Substitutions in a minibinder against a Nosema SWI5-like protein

The target is the DNA repair protein SWI5 like protein from Nosema, or possibly one domain of it.

Target sequence: MKIINDWATNKIIRRDKIQHFELLEERNCIKEVKDNYYCLVEPIEVCESIVLEEINLEIASTLNITDIDLEVKSFIKQLNEYNELKDIGETLVHKIAERKGLTSKQMFIEMEYEDLSIKYD

Starting minibinder sequence: MSRAERRAERVEAQSREQGRLLRLAREAVESNDEAAIESVARAIRDFFVYLDRVMEEERREAQ

Structure prediction before any mutation:
Amino acid sequence: MKIINDWATNKIIRRDKIQHFELLEERNCIKEVKDNYYCLVEPIEVCESIVLEEINLEIASTLNITDIDLEVKSFIKQLNEYNELKDIGETLVHKIAERKGLTSKQMFIEMEYEDLSIKYD
Amino acid sequence: MSRAERRAERVEAQSREQGRLLRLAREAVESNDEAAIESVARAIRDFFVYLDRVMEEERREAQ
Repeated sequence: MKIINDWATNKIIRRDKIQHFELLEERNCIKEVKDNYYCLVEPIEVCESIVLEEINLEIASTLNITDIDLEVKSFIKQLNEYNELKDIGETLVHKIAERKGLTSKQMFIEMEYEDLSIKYD
Repeated sequence: MSRAERRAERVEAQSREQGRLLRLAREAVESNDEAAIESVARAIRDFFVYLDRVMEEERREAQ
């Protein structure tokens, strides 16, 4: 189906059959010539371009909203994995310290974990 | 490749590496294999050092 009516063939169209009536009227692309009957006052190509541009903006807006939602979910997932990885890394260092007979603090320093573990409260 | 596309690839690579390290760490804890525990602990530390560097570079580029 075309994005607008076949105005080339049907030069006067009844309001209830006009695709994108509100947009075309708002942009002064059509005018009422008789009660509820309209004609184009701009070339067909201009009217098609206006409608296509509005459709593209609506699609882009919809995709942007979807992209934001996905970005938030991805960020939360990464944050959770980052924190879990930090916690299990500290657990592994504790296990190494126990085996070597060192304190966890000494093992953190020896493995250069102190900046990553201690600062992130 | 655009800046936005490079960032998206980095974020995806980060997520993949975090998942890999988490799985290895859990396996090392379950097996109680000392060599695996030490290896994964060092890999985790190296990963955090890498992340700090990358995030600082991204902050500087945003200025």

All structures and effects reported here come from computation, not measurement, and real binding may differ.

The first mutant, A25M, is expected to reduce affinity sharply. Ala25, in the binder's first helix, rests against target Ile88, but with methionine there the binder can no longer be placed reliably on the target. The longer side chain probably does not fit where the helix lies so close to the target. The starting sequence remains the best design so far.

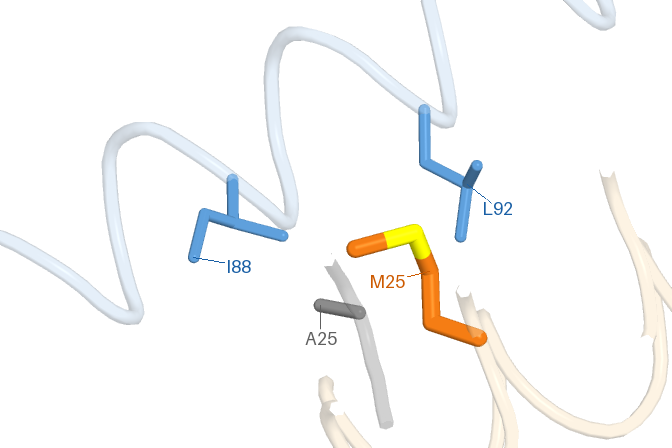
A25M with target Ile88 and Leu92; in the close-ups, the old side chain is gray, the new one orange and the target's residues blue. In every panel, a dashed line is a polar contact in that particular model; the discussion ignores those that don't recur across predictions.

With V11I and E38R together, predicted binding is essentially unchanged. In the binder's first helix, Val11 makes a backbone hydrogen bond to target Gln78, whereas Ile11 has no consistent partner. In the second helix, Arg38 keeps the contact that Glu38 makes with target Ile96 but brings a positive charge near target Lys100. Binder Ser15 and Gln18 gain hydrogen bonds to Gln78, which may compensate. Neither substitution is kept.

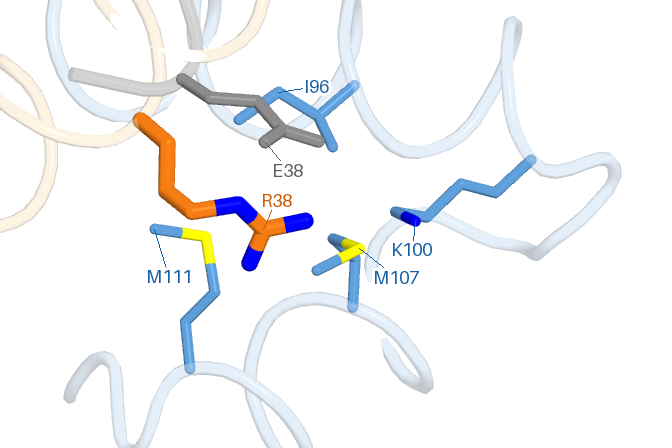
E38R with target Ile96, Lys100, Met107 and Met111.

E34L is expected to enhance affinity. Glu34, near the start of the binder's second helix, forms a salt bridge with target Arg99. Leucine gives this up but still lies against Arg99 and also reaches target Ile96. A nonpolar side chain may suit this patch better than a charged one, since an exposed salt bridge often contributes little. This mutant becomes the best design so far.

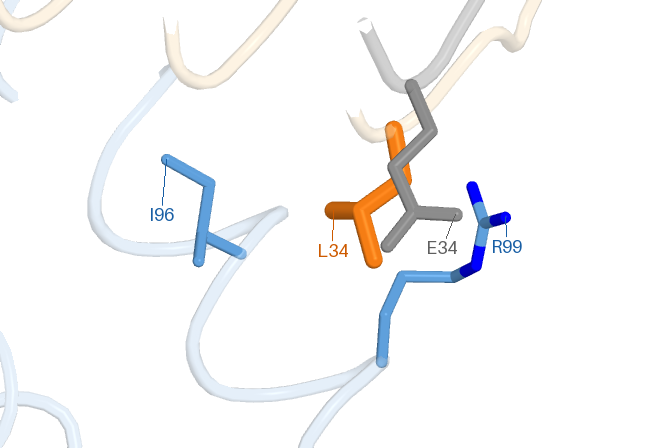
E34L with target Ile96 and Arg99.

Combining R45K and L51F, both in the second helix, leaves predicted binding about the same. Like Arg45, Lys45 lies along target Glu112 and Tyr113 and hydrogen-bonds to the Glu112 backbone, but it lacks the salt bridge to target Asp115. Phe51 keeps the contact of Leu51 with target Tyr82 and adds target Tyr120. The changes may offset each other or both be minor, and they are not retained.

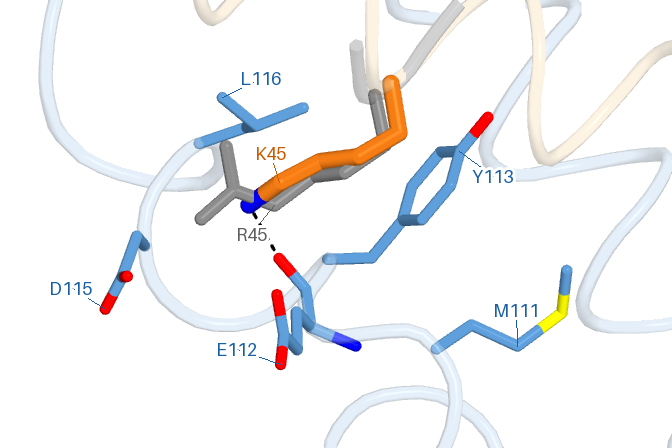
R45K with target Met111, Glu112, Tyr113, Asp115 and Leu116.

The A41L mutant is expected to be a weaker binder. Ala41, in the middle of the second helix, touches target Leu92 and makes a backbone hydrogen bond to target Tyr113. Leucine loses both and instead reaches target Gly89, Val93, Met111 and the Tyr113 side chain. The wider contact suggests a hydrophobic pocket, but leucine is probably too long to enter it without shifting the helix. Alanine stays.

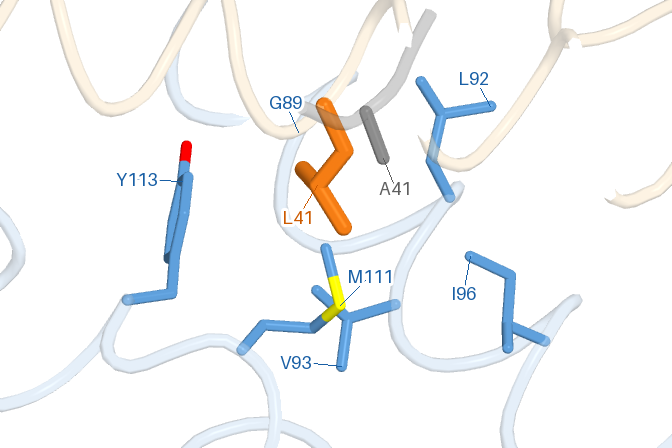
A41L with target Gly89, Leu92, Val93, Ile96, Met111 and Tyr113.

For A41V, predicted binding is unchanged. Val41 retains the contact with target Leu92 and also meets target Val93, Ile96, Met111 and Tyr113, although the backbone hydrogen bond is again lost. The pocket appears to accept valine, which is shorter than leucine, without rewarding the extra surface. The substitution is set aside.

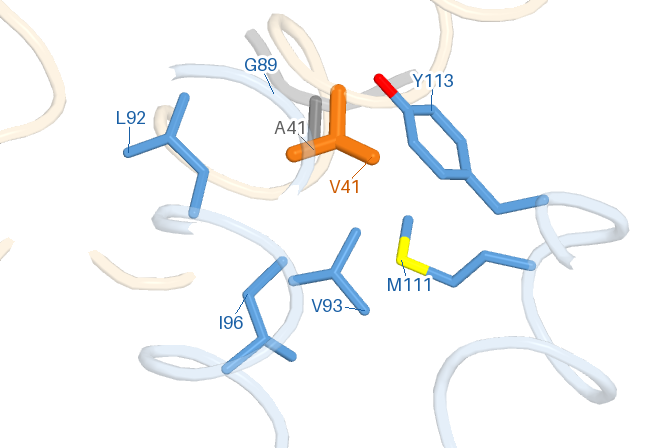
A41V with target Gly89, Leu92, Val93, Ile96, Met111 and Tyr113.

V40S is expected neither to help nor to hurt. Val40, in the second helix, sits against target Leu92, which the smaller, polar serine only grazes. This contact may be dispensable because binder Ile37 and Ala41 also cover Leu92. New contacts elsewhere, including a salt bridge between binder Asp52 and target Lys119, could also compensate. Valine is retained.

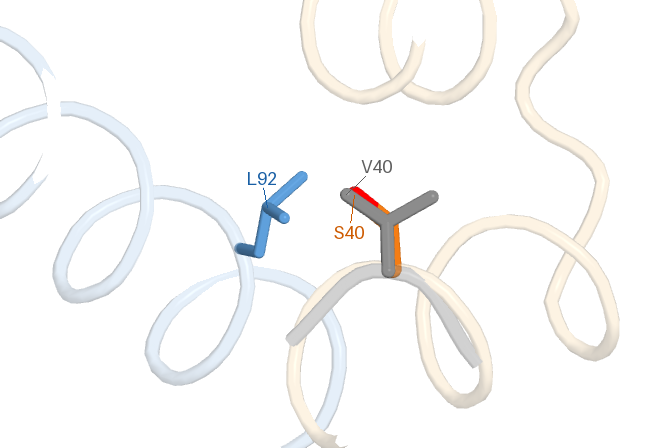
V40S with target Leu92.

The mutant carrying L22Y and I37F shows little change in predicted binding. Leu22, in the first helix, spans target Glu84, Leu85 and Ile88, while tyrosine meets only Ile88. In the second helix, Phe37 preserves the contacts of Ile37 with target Leu92 and Ile96 and adds target Lys95, as binder Val29 loses touch with that lysine. The aromatic rings seem to redistribute contact without improving it, and neither is adopted.

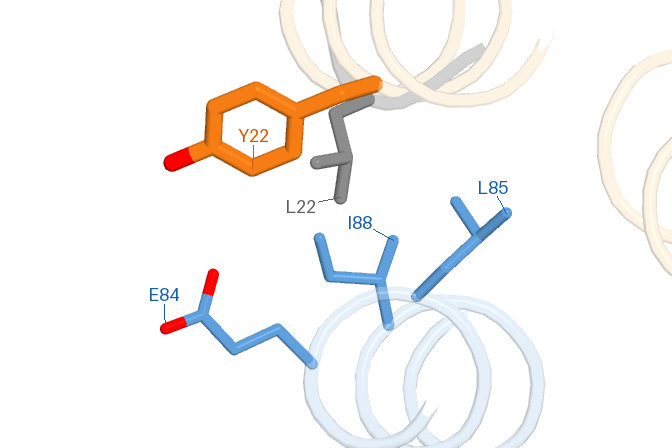
L22Y with target Glu84, Leu85 and Ile88.

L22M with A41H is expected to hurt badly. The position of the binder becomes uncertain, so nothing can be said about what replaces the contacts of Leu22 around target Leu85, or of Ala41 with target Leu92 and Tyr113. Histidine is the likelier cause, being bulky and polar at a site that already disfavors leucine, but the two effects cannot be separated. The E34L mutant remains the best design so far.

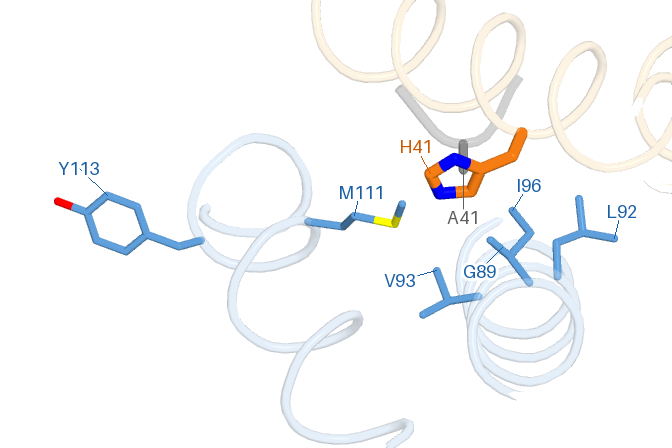
A41H with target Gly89, Leu92, Val93, Ile96, Met111 and Tyr113.

With L34K and F47L, predicted binding is reduced. Lys34 loses the contact of Leu34 with target Ile96 and places a positive charge against target Arg99. Further along the second helix, Phe47 covers target Leu85, which the smaller Leu47 hardly reaches. Charge repulsion, loss of hydrophobic contact or both could be responsible, and the pair is discarded.

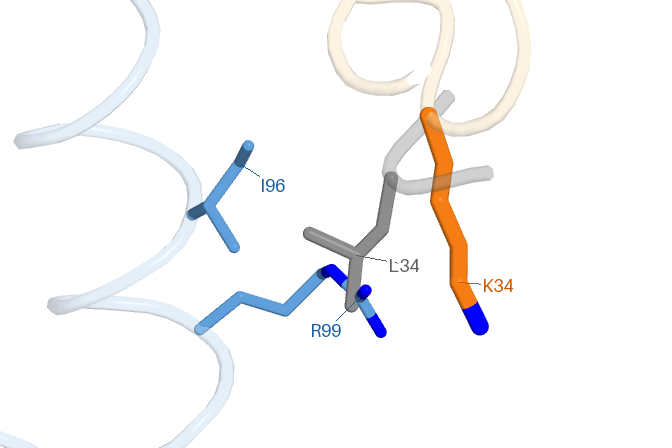
L34K with target Ile96 and Arg99.

R42K leaves predicted binding where it was. Arginine and lysine at this second-helix position both lie against target Met111. The contact probably relies on the hydrocarbon stretch that the two side chains share. Arginine stays in place.

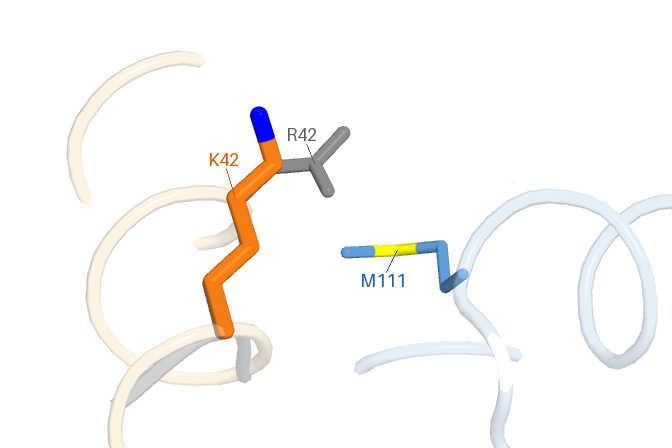
R42K with target Met111.

The I37V mutant is expected to bind about as well as the best design so far. Valine is one carbon smaller than isoleucine but still reaches target Leu92 and Ile96. Together with the mutant containing Phe37, this suggests that the position accepts hydrophobic side chains of several sizes. The change is not carried forward.

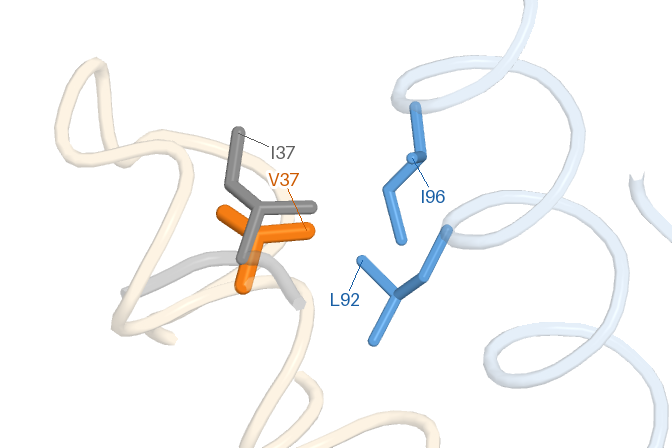
I37V with target Leu92 and Ile96.

I44V also has no clear effect on predicted binding. Ile44, in the second helix, touches target Leu85 and Gly89, and valine keeps only Leu85. The reach toward Gly89 appears to matter little, although new hydrogen bonds from binder Ser15 and Gln18 to target Gln78 may mask a small loss. Isoleucine is kept.

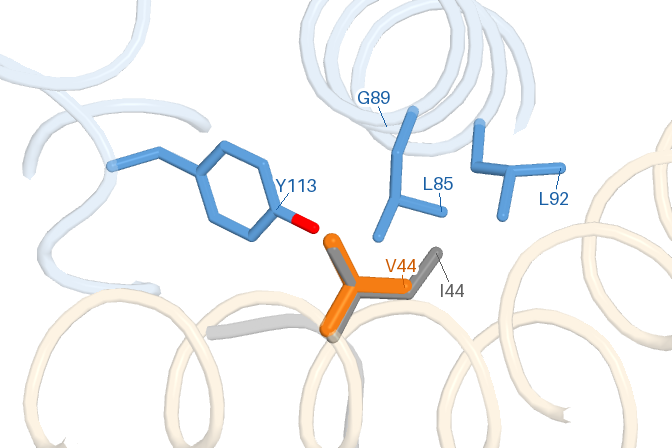
I44V with target Leu85, Gly89, Leu92 and Tyr113.

When L34A is paired with L51E, predicted binding is unchanged. Ala34 still touches target Arg99 but not Ile96, and Glu51 gives up the contact of Leu51 with target Tyr82 without finding another. These losses do not explain the neutral result. They do suggest that the earlier benefit of E34L may owe as much to removing glutamate as to reaching Ile96. Both leucines are retained.

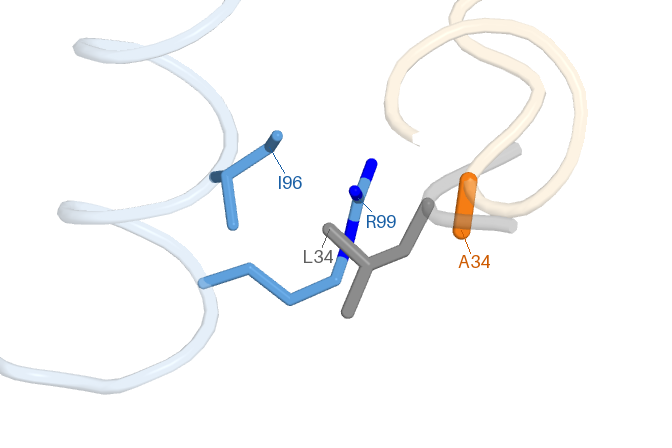
L34A with target Ile96 and Arg99.

The mutant with Q18L and I44F is expected to be a much weaker binder. In the best design so far, binder Gln18 lies against target Glu81 and Leu85, and binder Ile44 against target Leu85 and Gly89. No trustworthy binding arrangement emerges for the mutant. A phenyl ring may be too large for the space over Gly89, and leucine cannot make the side-chain hydrogen bonds that Gln18 forms in several other mutants. Neither is tested alone, and both are dropped.

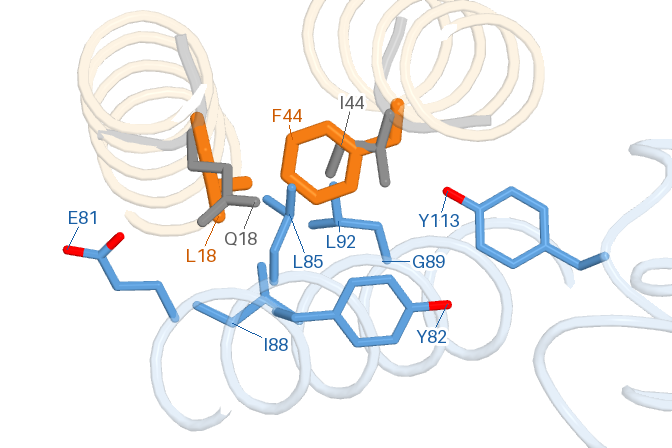
Q18L and I44F laid onto the earlier design's pose, with target Glu81, Tyr82, Leu85, Ile88, Gly89, Leu92 and Tyr113.

S15N is expected to help. Ser15, in the first helix, hydrogen-bonds to target Glu81, whereas asparagine rests against target Gln78. Nearby, binder Gln18 leaves target Leu85, hydrogen-bonds to the side chain and backbone of Gln78, and touches target Tyr82. The helix may sit better against this polar patch, but similar shifts occur in neutral mutants, so the contacts explain the gain only in part. This mutant, carrying E34L and S15N, is now the best design so far.

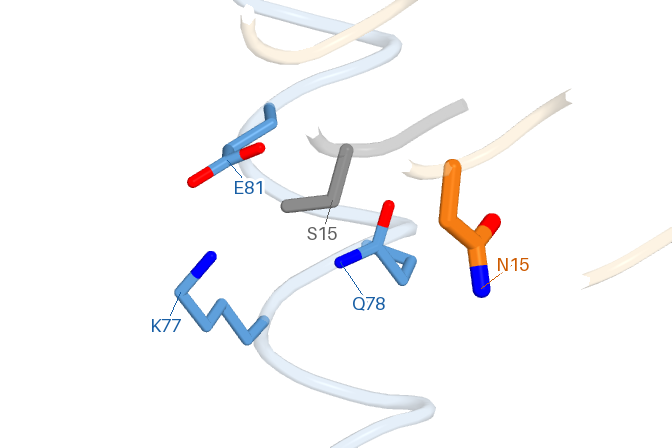
S15N with target Lys77, Gln78 and Glu81.

With F48L, predicted binding stays level. Leu48, in the second helix, meets the same target residues as phenylalanine, namely Tyr82, Leu85, Lys86 and Leu116. The site appears to need hydrophobic bulk but not an aromatic ring. The best design so far keeps Phe48.

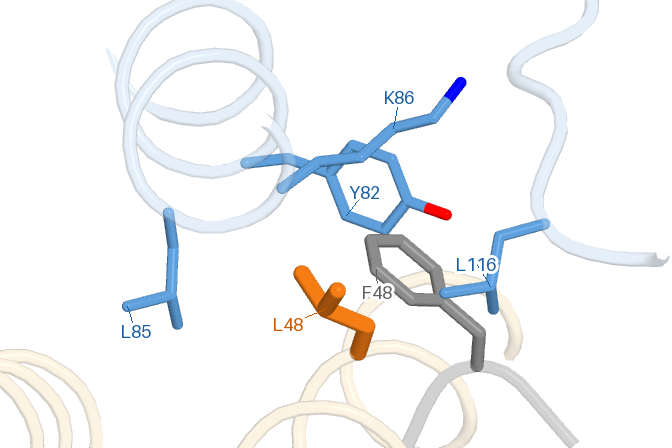
F48L with target Tyr82, Leu85, Lys86 and Leu116.

F48L combined with D52M is expected to enhance affinity. Leu48 again preserves the contacts of phenylalanine. One helical turn further on, Asp52 has no lasting contact with the target, while Met52 reaches target Tyr82 and Leu116. Because F48L alone is neutral, the gain points to methionine, which probably extends the hydrophobic patch around position 48. Whether it would do the same beside Phe48 is untested. Both substitutions are kept.

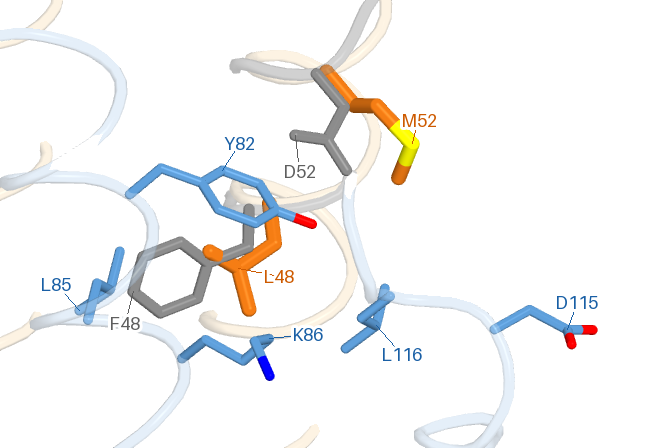
F48L and D52M, with the old binder laid onto the new pose, beside target Tyr82, Leu85, Lys86, Asp115 and Leu116.

The best design overall carries S15N, E34L, F48L and D52M. It is expected to be a much stronger binder than the starting design, and its interface is modelled with confidence.

Final minibinder sequence: MSRAERRAERVEAQNREQGRLLRLAREAVESNDLAAIESVARAIRDFLVYLMRVMEEERREAQ

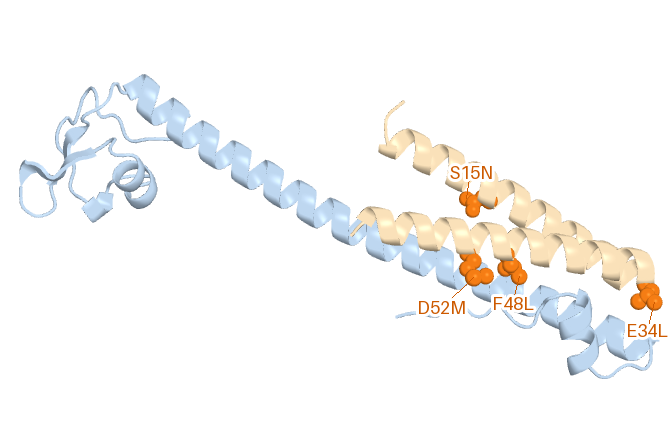
The whole final complex, with the target pale blue, the binder pale orange and the side chains that differ from the start as orange spheres.

The predictions favor a binder that lays a continuous nonpolar face along target Tyr82, Leu85, Ile88, Leu92 and Ile96. The second helix carries most of this interface. Binder Leu34, Ile37, Val40 and Ala41 cover the Leu92 and Ile96 end, Ile44 and Phe47 cover Leu85, and Leu48, Leu51, Met52 and Met55 gather around Tyr82, with Leu48 and Met52 also reaching target Leu116. The first helix adds Leu22 against target Leu85 and Ile88. Nonpolar side chains are favored over the original acidic ones at binder positions 34 and 52, while positions 37, 44 and 48 tolerate somewhat smaller hydrophobic residues.

Polar residues line the edges of the modelled interface. Binder Arg3, Glu38 and Arg45 form salt bridges with target Glu71, Lys100 and Glu112, respectively, and binder Gln18 hydrogen-bonds to the backbone of target Glu81, although none of these contacts is shown to be essential. Asparagine is favored over serine at binder position 15, even though its contact with target Gln78 does not persist in the final design.

The predictions argue most clearly against added bulk where the helices approach the target closely, favoring alanine at binder position 25 and alanine or valine at position 41. With less certainty, because these substitutions appear only in pairs, they also disfavor histidine at 41, phenylalanine at 44, leucine in place of Gln18 or Phe47, and lysine at 34 beside target Arg99.